# Designing an antibody Fv against an Asp23/Gls24 family protein

The target was an Asp23/Gls24 family envelope stress response protein from Mycoplasmatota, possibly a single domain of it.

Target sequence: MNLVEIKEIIDNAISSIAGIVEITPLEAENNVDFENTGLIVKTNPKHEDLIDITIGLVIMNNISAKNIVEEIHQIVTYYLAQKSLSLGSLTIYIKGIK

Starting Fv, numbered sequentially along each chain: VH: EVKLEESGGGLVQPGGSMKLSCVASGFKFSDSVMNWVRQSPEKGLEWVAEIKTEKSNYGTHYAESVKGRFTISRDDSKSSVYLQMNNLRPEDTGIYYCTRGEARAFRYWGQGTLVTVSA VL: DIVLTQSPASLAVSLGQRATISCRASESLSLGYYNMLNWFQQKPGQPPKLLIYSASKLASGVPARFSGSGSGTDFSLNIHPMEEDDIAMYFCQQSDEYPDTFGGGTKLEIK

The predicted pose of the binder on its target:
């Protein structure tokens, strides 16, 4: 399983969601392949088909953060399933509003 | 029908070696993560070792109590998983089960093979 | 290592009544949206048999009188109504992280 390929799947999924201004860097610990991108993708060592995702976002003014999170969850789950993967945890930091 | 059949158990002296085998049928063995779990009256059920599939580069994991002494391996062409046990200790005594994981649980178990480590 | 503590160690239940077995984990067994806690039944001379996976999901071929509940660190197995076929040892098991670990077991008998 290639983390770069998974990152591309997630980037593409997020780019399809209205209301997201940008993905912005996280202060949290980085994954090897995703430093300073605002997207951390990790596999679980025991359950390698489970993908843990952390995202830093800037969203549009007057957009429900809850709806954005729910939409990301649905879309990412769908695209991971296409690769026989499942969403483990999804953590989203709203770093700003524009 | 899923079947797992262990063999190779028996009596062995401390410090000795033994190799267990498990032959599988009724499922696509090459796609299945395989495990060994043992059971004794004193320690109950203990996970021993795991071997993953070719997609996971046949990665292995071991319980701390057996690291360096036991080696799990598989032969997908024979639908078999093995446990090579070296430098055996009395506390390794127990029934050894071959198990197949499914839905993140040990779904299918063989009947077990008894290993007795005694002087 | 995650320690699983089962209680009670032994339980006697009248036919038709409810049996409840508890399992407490030393660390949370939540992995994203999953609770990585399974329940097994074992009768003498037999290997363990999976009853419940992911805390609450009934394994194929297991009677509906078995149910599981709980999340995080506290989990329960329920059997209702209790039947003679349910006399056995019951074990919880966590699959959240290596090493997999098992509870000490609960012996279930007819009162």
């Amino acid at each position: 399983m290639n983390l770069v390929e998974i990152k591309e799947i997630i980037d593409n999924a997020i780019s399809s969601i209205a209301g997201i201004v940008e993905i912005t860097p996280l202060e949290a610990e980085n994954n090897v392949d995703f430093e300073n991108t605002g997207l951390i993708v990790k596999t679980n060592p025991k359950h390698e088909d489970l993908i843990d995702i952390t995202i830093g976002l800037v969203i549009m003014n007057n957009i429900s953060a809850k709806n954005i999170v729910e939409e990301i969850h649905q879309i990412v789950t769908y695209y991971l399933a296409q690769k026989s993967l499942s969403l483990g945890s999804l953590t989203i930091y709203i770093k700003g509003i524009k | 029908e899923v079947k797992l059949e262990e063999s190779g158990g028996g009596l062995v002296q401390p410090g000795g070696s033994m190799k267990l085998s498990c032959v599988a049928s009724g499922f696509k063995f090459s796609d299945s993560v395989m495990n060994w779990v043992r059971q004794s009256p004193e320690k109950g059920l203990e996970w021993v070792a795991e071997i993953k599939t070719e997609k996971s580069n046949y990665g292995t994991h071991y319980a701390e109590s057996v690291k360096g002494r036991f080696t799990i391996s598989r032969d997908d062409s024979k639908s078999s998983v093995y446990l090579q046990m070296n430098n055996l200790r009395p506390e390794d005594t127990g029934i050894y089960y071959c198990t197949r994981g499914e839905a993140r649980a040990f779904r299918y178990w063989g009947q077990g093979t008894l290993v007795t480590v005694s002087a | 290592d995650i320690v699983l503590t089962q209680s009670p160690a032994s339980l006697a239940v009248s036919l038709g009544q409810r049996a409840t077995i508890s399992c407490r984990a030393s660390e949370s067994l939540s992995l994203g949206y999953y609770n990585m806690l399974n329940w097994f039944q074992q009768k003498p001379g037999q290997p363990p048999k999976l009853l419940i996976y992911s805390a609450s999901k009934l394994a194929s071929g297991v009677p509906a009188r078995f149910s599981g509940s709980g999340s995080g660190t506290d989990f329960s197995l329920n059997i209702h109504p209790m039947e003679e076929d349910d006399i056995a040892m019951y074990f919880c098991q966590q699959s959240d992280e290596y090493p997999d670990t098992f509870g000490g077991g609960t012996k279930l008998e007819i009162k």

All structures and binding effects described here were computed rather than measured.

## The light loops and heavy CDR-H2

The first mutant combined light Y34V in CDR-L1 with light S95Q and D100E in CDR-L3. In the model, it bound less well than the starting design. Neither had a dependable pose, so no contact could account for the difference.

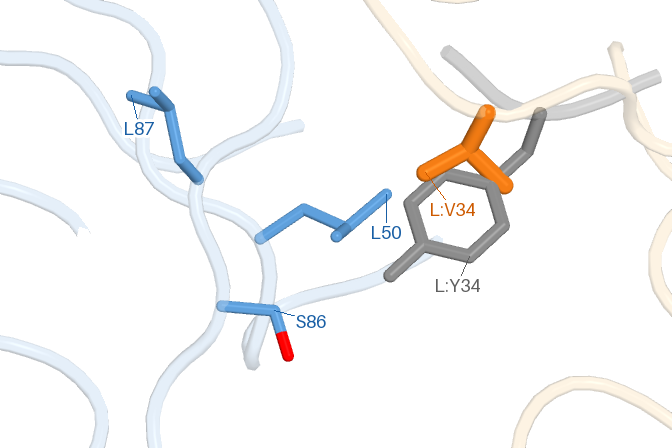
Light Y34V near target L50, S86 and L87, with the old side chain in gray, the new one in orange and target residues in blue. Dashes in these pictures mark polar contacts in a single prediction; a bond that most other predictions lack is treated as absent in the text.

Heavy K52V in CDR-H2, with light E97G and D100W, pushed predicted binding downward. Three charged side chains became neutral, but the model still could not place the Fv reliably, leaving the cause unknown.

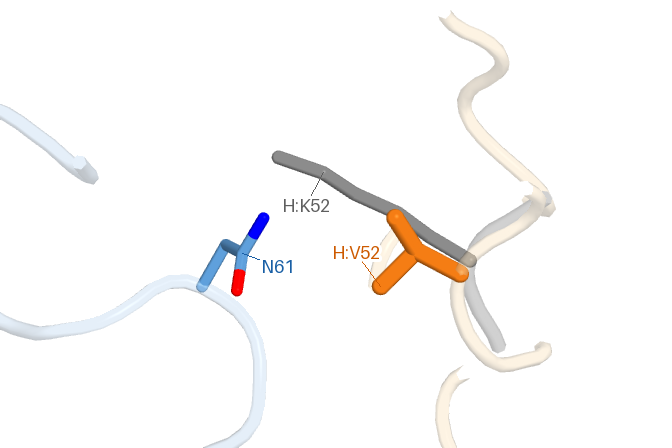
Heavy K52V near target N61, with the old binder laid onto the new pose.

For light L31R, Y34S and S95K, the prediction was reduced binding. This mutant added positive charge and removed an aromatic ring, again without a settled pose to interpret. The starting design was retained.

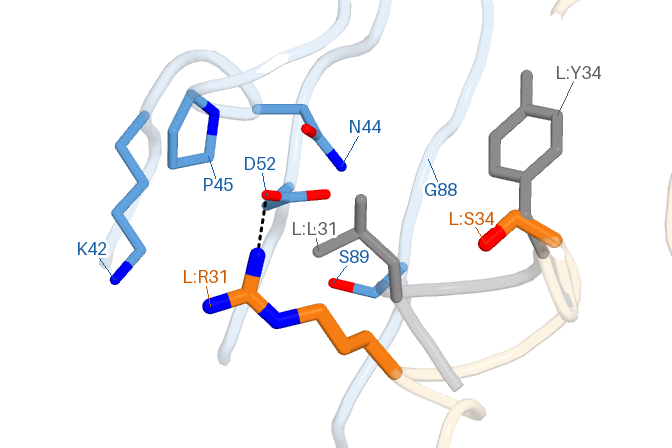
Light L31R and Y34S near target K42, N44, P45, D52, G88 and S89, with the old binder laid onto the new pose.

## Heavy CDR-H2 and CDR-H3

Heavy K55F and A103D left the Fv far better at binding in the model, and a defined pose emerged. Heavy F55 in CDR-H2 lay against target M1 and L85, while heavy D103 in CDR-H3 made no lasting contact. A phenyl ring plausibly suited these nonpolar side chains better than a charged lysine, although the mutations were not tested separately. This mutant became the best design so far.

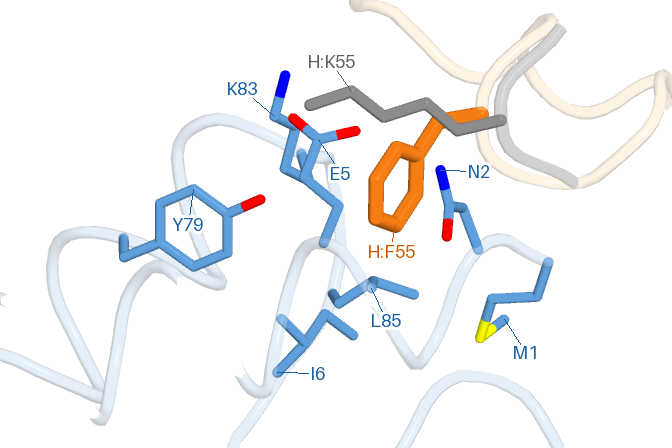
Heavy K55F among target M1, N2, E5, I6, Y79, K83 and L85, with the old binder laid onto the new pose.

Adding heavy G101K in CDR-H3 moved predicted binding upward. Neither glycine nor lysine held a steady contact there. Elsewhere, heavy R104 shifted from target H47 and L50 to S86, and light D96 formed a salt bridge with target K46. The benefit may have been indirect, since replacing glycine restricts a loop's backbone. The mutation was kept.

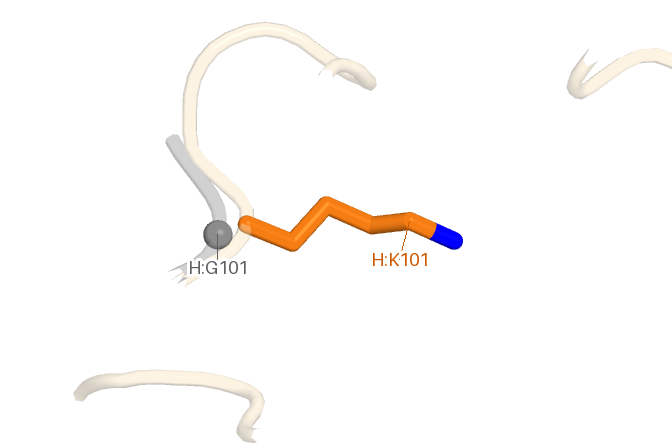
Heavy G101K, with no target residue close enough to draw.

Heavy F55L was predicted to make essentially no difference to binding. Phenylalanine had contacted target M1, N2, E5, I6, K83 and L85. Leucine lost M1 and L85 but preserved the rest, including a backbone-to-backbone hydrogen bond with N2. Heavy D31 gained a salt bridge with target K83, while a few other contacts lapsed. The site seemed to accept a sizeable hydrophobic side chain with or without a ring. Heavy F55 stayed.

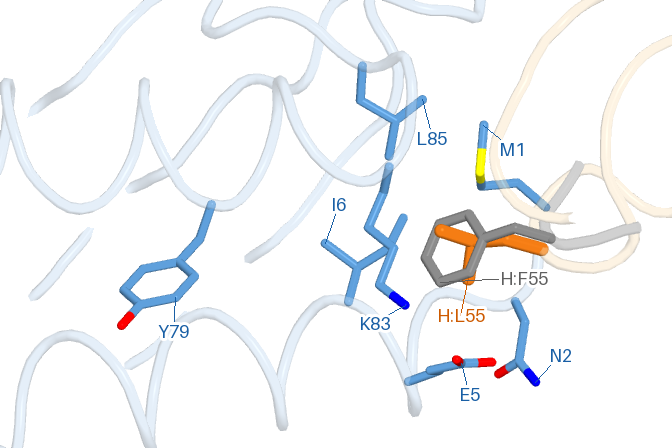
Heavy F55L among target M1, N2, E5, I6, Y79, K83 and L85.

## Around target K46, H47 and L50

Light L31D and D96R together appeared to weaken binding in the model. Light L31 had rested against target K46, H47 and L50, whereas aspartate reached only L50. Light R96 gave up the salt bridge with K46 and merely grazed K46 and H47. Either the lost nonpolar packing or the lost charge pair could have been responsible, and the pair was dropped.

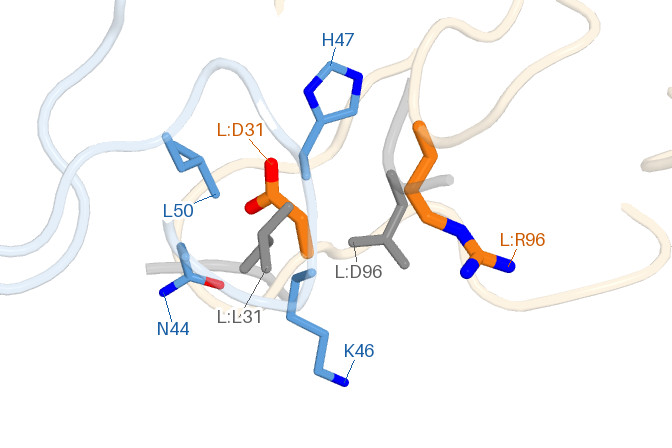
Light L31D and D96R near target N44, K46, H47 and L50.

Heavy S32Y with light D96E and Y98F sent predicted binding sharply downward, and the pose became unreliable. Previously, heavy S32 had brushed target S84, light D96 had paired with K46, and light Y98 had lain against H47. The light mutations were chemically conservative, while the tyrosine in CDR-H1 added considerable bulk. Crowding was possible, but no mutation could be singled out.

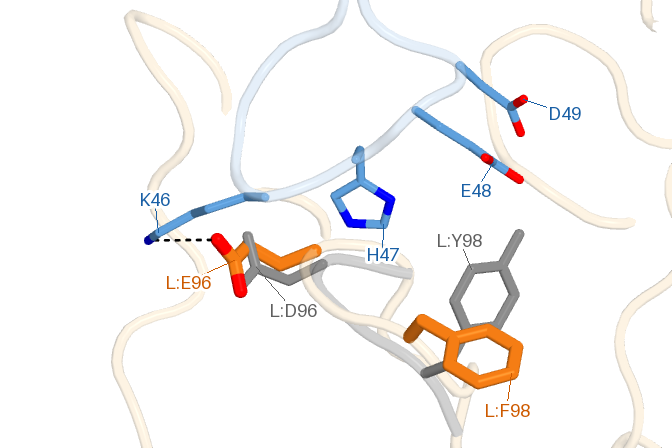
Light D96E and Y98F near target K46, H47, E48 and D49.

For heavy S56T with light S95L and D96R, the prediction was enhanced binding. Heavy S56 had only skimmed target M1 and L85, whereas threonine, with its extra methyl group, packed against M1. Light position 95 went from a faint contact with target H47 to a hydrogen bond made through its own backbone. Heavy K101 also formed a salt bridge with target D49, and light M36 reached L50.

Light R96 again lacked the salt bridge with K46, so that bridge was evidently dispensable here, which cast more suspicion on L31D in the earlier mutant. The gain could not be assigned to any one mutation, and all three passed into the best design so far.

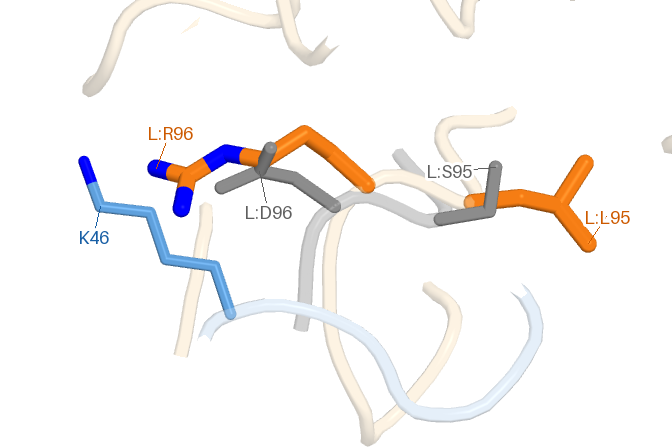
Light D96R and S95L near target K46.

Heavy S32N with light L31K and M36I left the Fv much worse at binding in the model, with no trustworthy pose. Light L31 and M36 had both touched target L50, and heavy S32 had sat at the edge of S84. A lysine beside target K46 may have been repelled, or the branched isoleucine may have fitted poorly, but these remained inferences.

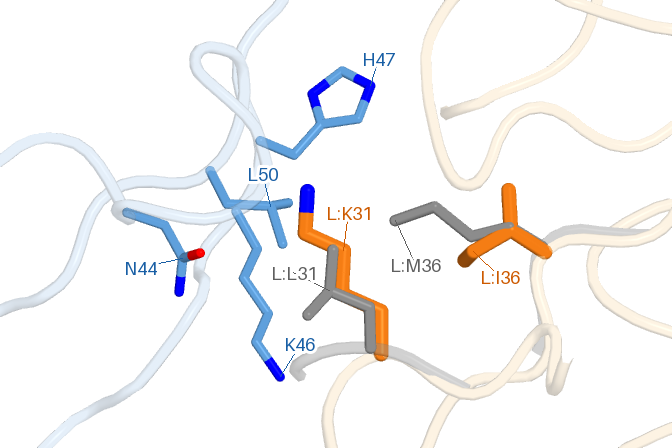
Light L31K and M36I near target N44, K46, H47 and L50, with the mutant laid onto the earlier design's pose.

## Around target E48 and D49

Heavy K52R and R104K drove predicted binding steeply downward, although both preserved charge. Heavy K52 had formed salt bridges with target E48 and D49, and arginine kept only the one with E48. Heavy R104 had hydrogen-bonded to target S86, which lysine scarcely reached. Light L31 also lost target K46, and light Y33 lost L87. Side-chain shape apparently mattered at one or both mutated positions.

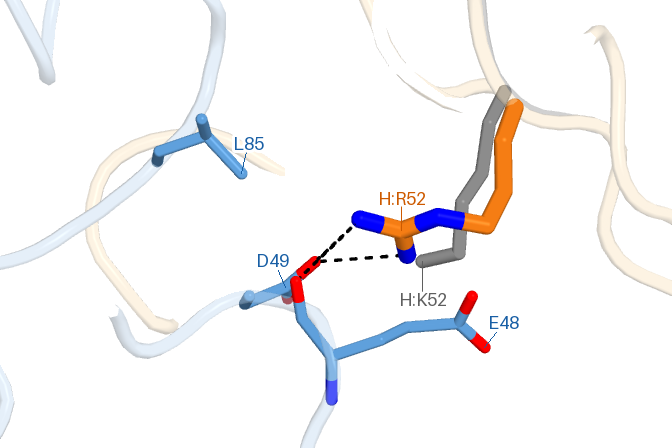
Heavy K52R near target E48, D49 and L85.

Heavy E54K was predicted to leave binding about the same. Neither residue engaged the target consistently, which probably explained why a charge reversal within CDR-H2 was tolerated. It was not adopted.

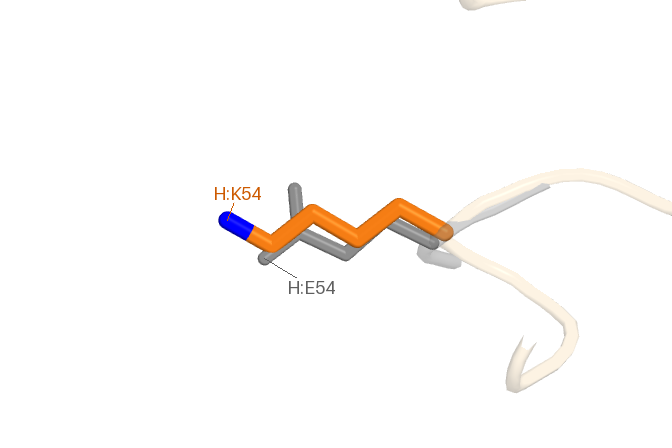
Heavy E54K, with no target residue close enough to draw.

Heavy K52R and N57Y with light Y34S made the modelled binding far worse. This time heavy R52 kept both salt bridges and added a hydrogen bond to the backbone of target S84. Heavy Y57 packed against target M1 and N2, where asparagine had hardly touched M1.

The visible losses were in CDR-L1. Light Y34 had packed against target L50 and S86 and hydrogen-bonded to the backbone of L87, and the short serine did none of this. Light L31 and Y33 lost contacts too. Removing the tyrosine was therefore a plausible cause, though a cost from K52R could not be excluded.

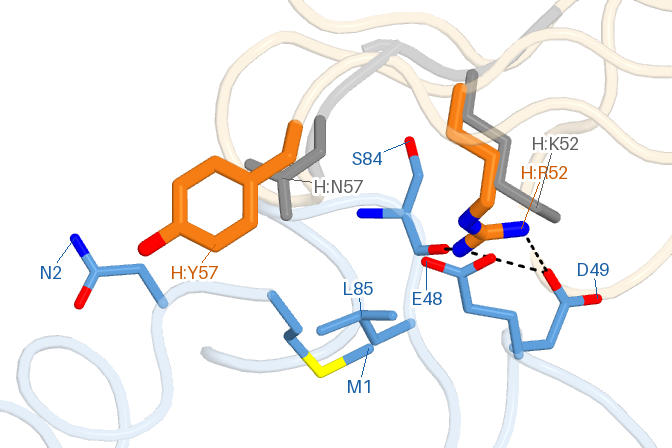
Heavy K52R and N57Y near target M1, N2, E48, D49, S84 and L85.

## The target's N-terminus and the 46–49 loop

Heavy D31A and F55S pushed predicted binding far downward. Heavy D31 in CDR-H1 had made a backbone hydrogen bond to target S84, which disappeared with alanine. Heavy S55 retained only a glancing contact with M1 from the broad patch phenylalanine had covered. The pose shifted, and heavy K52 lost its bridge to target D49. Given that leucine had been tolerated, serine was probably too small and polar to anchor this site, although D31A may have contributed.

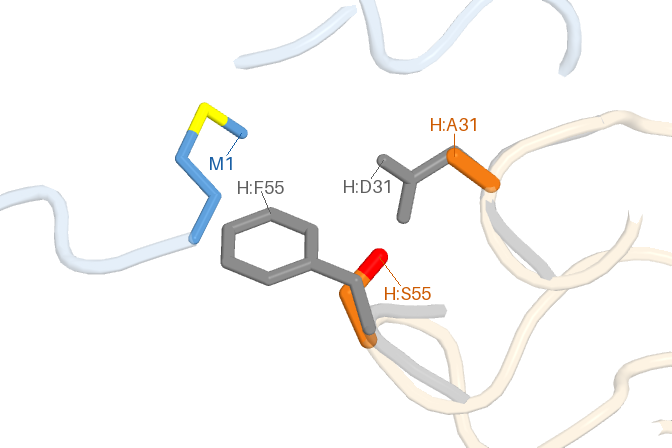
Heavy F55S and D31A near target M1, with the old binder laid onto the new pose.

For light R96T, the prediction was no appreciable change in binding. Threonine, like arginine, only brushed target K46 and H47, and heavy T56 slipped off M1. This suggested that arginine itself had contributed little to the earlier gain. Light R96 remained in place.

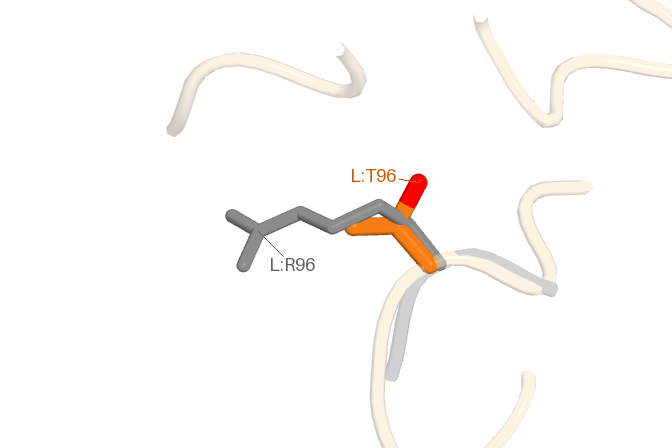
Light R96T, with no target residue close enough to draw.

Heavy K52M alone left the Fv far worse at binding in the model. Methionine packed against target E48 and D49 but could form neither of lysine's salt bridges. Heavy R104 also lost its hydrogen bond to target S86, and heavy F55 lost M1. New light chain contacts with target G88, H73 and K46 did not compensate. Because methionine resembles lysine in length, this mutant was the clearest evidence that the acidic pair needed a positive partner. Heavy K52 was retained.

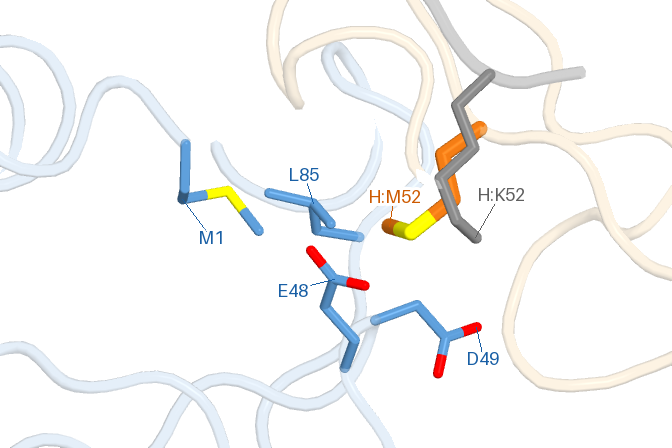
Heavy K52M near target M1, E48, D49 and L85.

## The assembled interface

The best design overall carried heavy K55F, S56T, G101K and A103D with light S95L and D96R. It was predicted to bind far better than the starting Fv, with moderate confidence in the modelled interface.

Final sequence: VH: EVKLEESGGGLVQPGGSMKLSCVASGFKFSDSVMNWVRQSPEKGLEWVAEIKTEFTNYGTHYAESVKGRFTISRDDSKSSVYLQMNNLRPEDTGIYYCTRKEDRAFRYWGQGTLVTVSA VL: DIVLTQSPASLAVSLGQRATISCRASESLSLGYYNMLNWFQQKPGQPPKLLIYSASKLASGVPARFSGSGSGTDFSLNIHPMEEDDIAMYFCQQLREYPDTFGGGTKLEIK

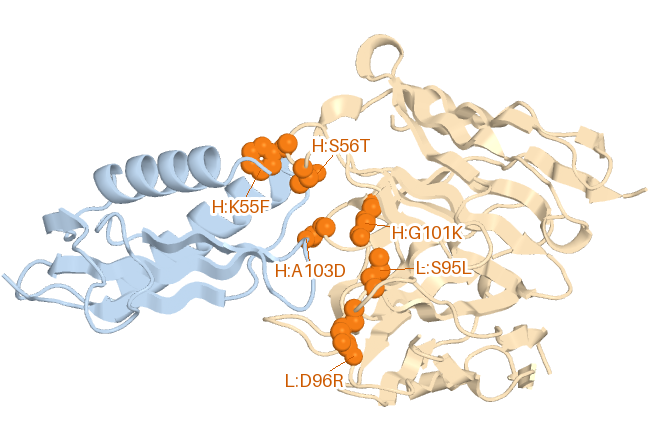
The whole final complex, with the target in pale blue, the binder in pale orange and side chains that differ from the start as orange spheres.

The predictions favored a sizeable hydrophobic residue at heavy 55, either phenylalanine or leucine, against the patch around target M1, I6, K83 and L85. At target E48 and D49 they favored lysine at heavy 52, with heavy K101 also pairing with D49 and framework heavy H61 hydrogen-bonding to E48. Arginine at heavy 52 appeared only in combinations that fared poorly.

Evidence for the remaining positions came from contacts and combined mutations. It favored nonpolar light L31 and M36 against target L50, and aromatic light Y98 against H47. Light Y33 and Y34 supplied both packing and hydrogen bonds to the target backbone at L90 and L87, respectively, while heavy R104 hydrogen-bonded to S86.

Heavy 54 and light 96 tolerated changes of charge. The predictions argued most firmly against neutralizing heavy 52 and, more tentatively, against a small polar residue at heavy 55, a small residue at light 34, a charge at light 31 or added bulk at heavy 32.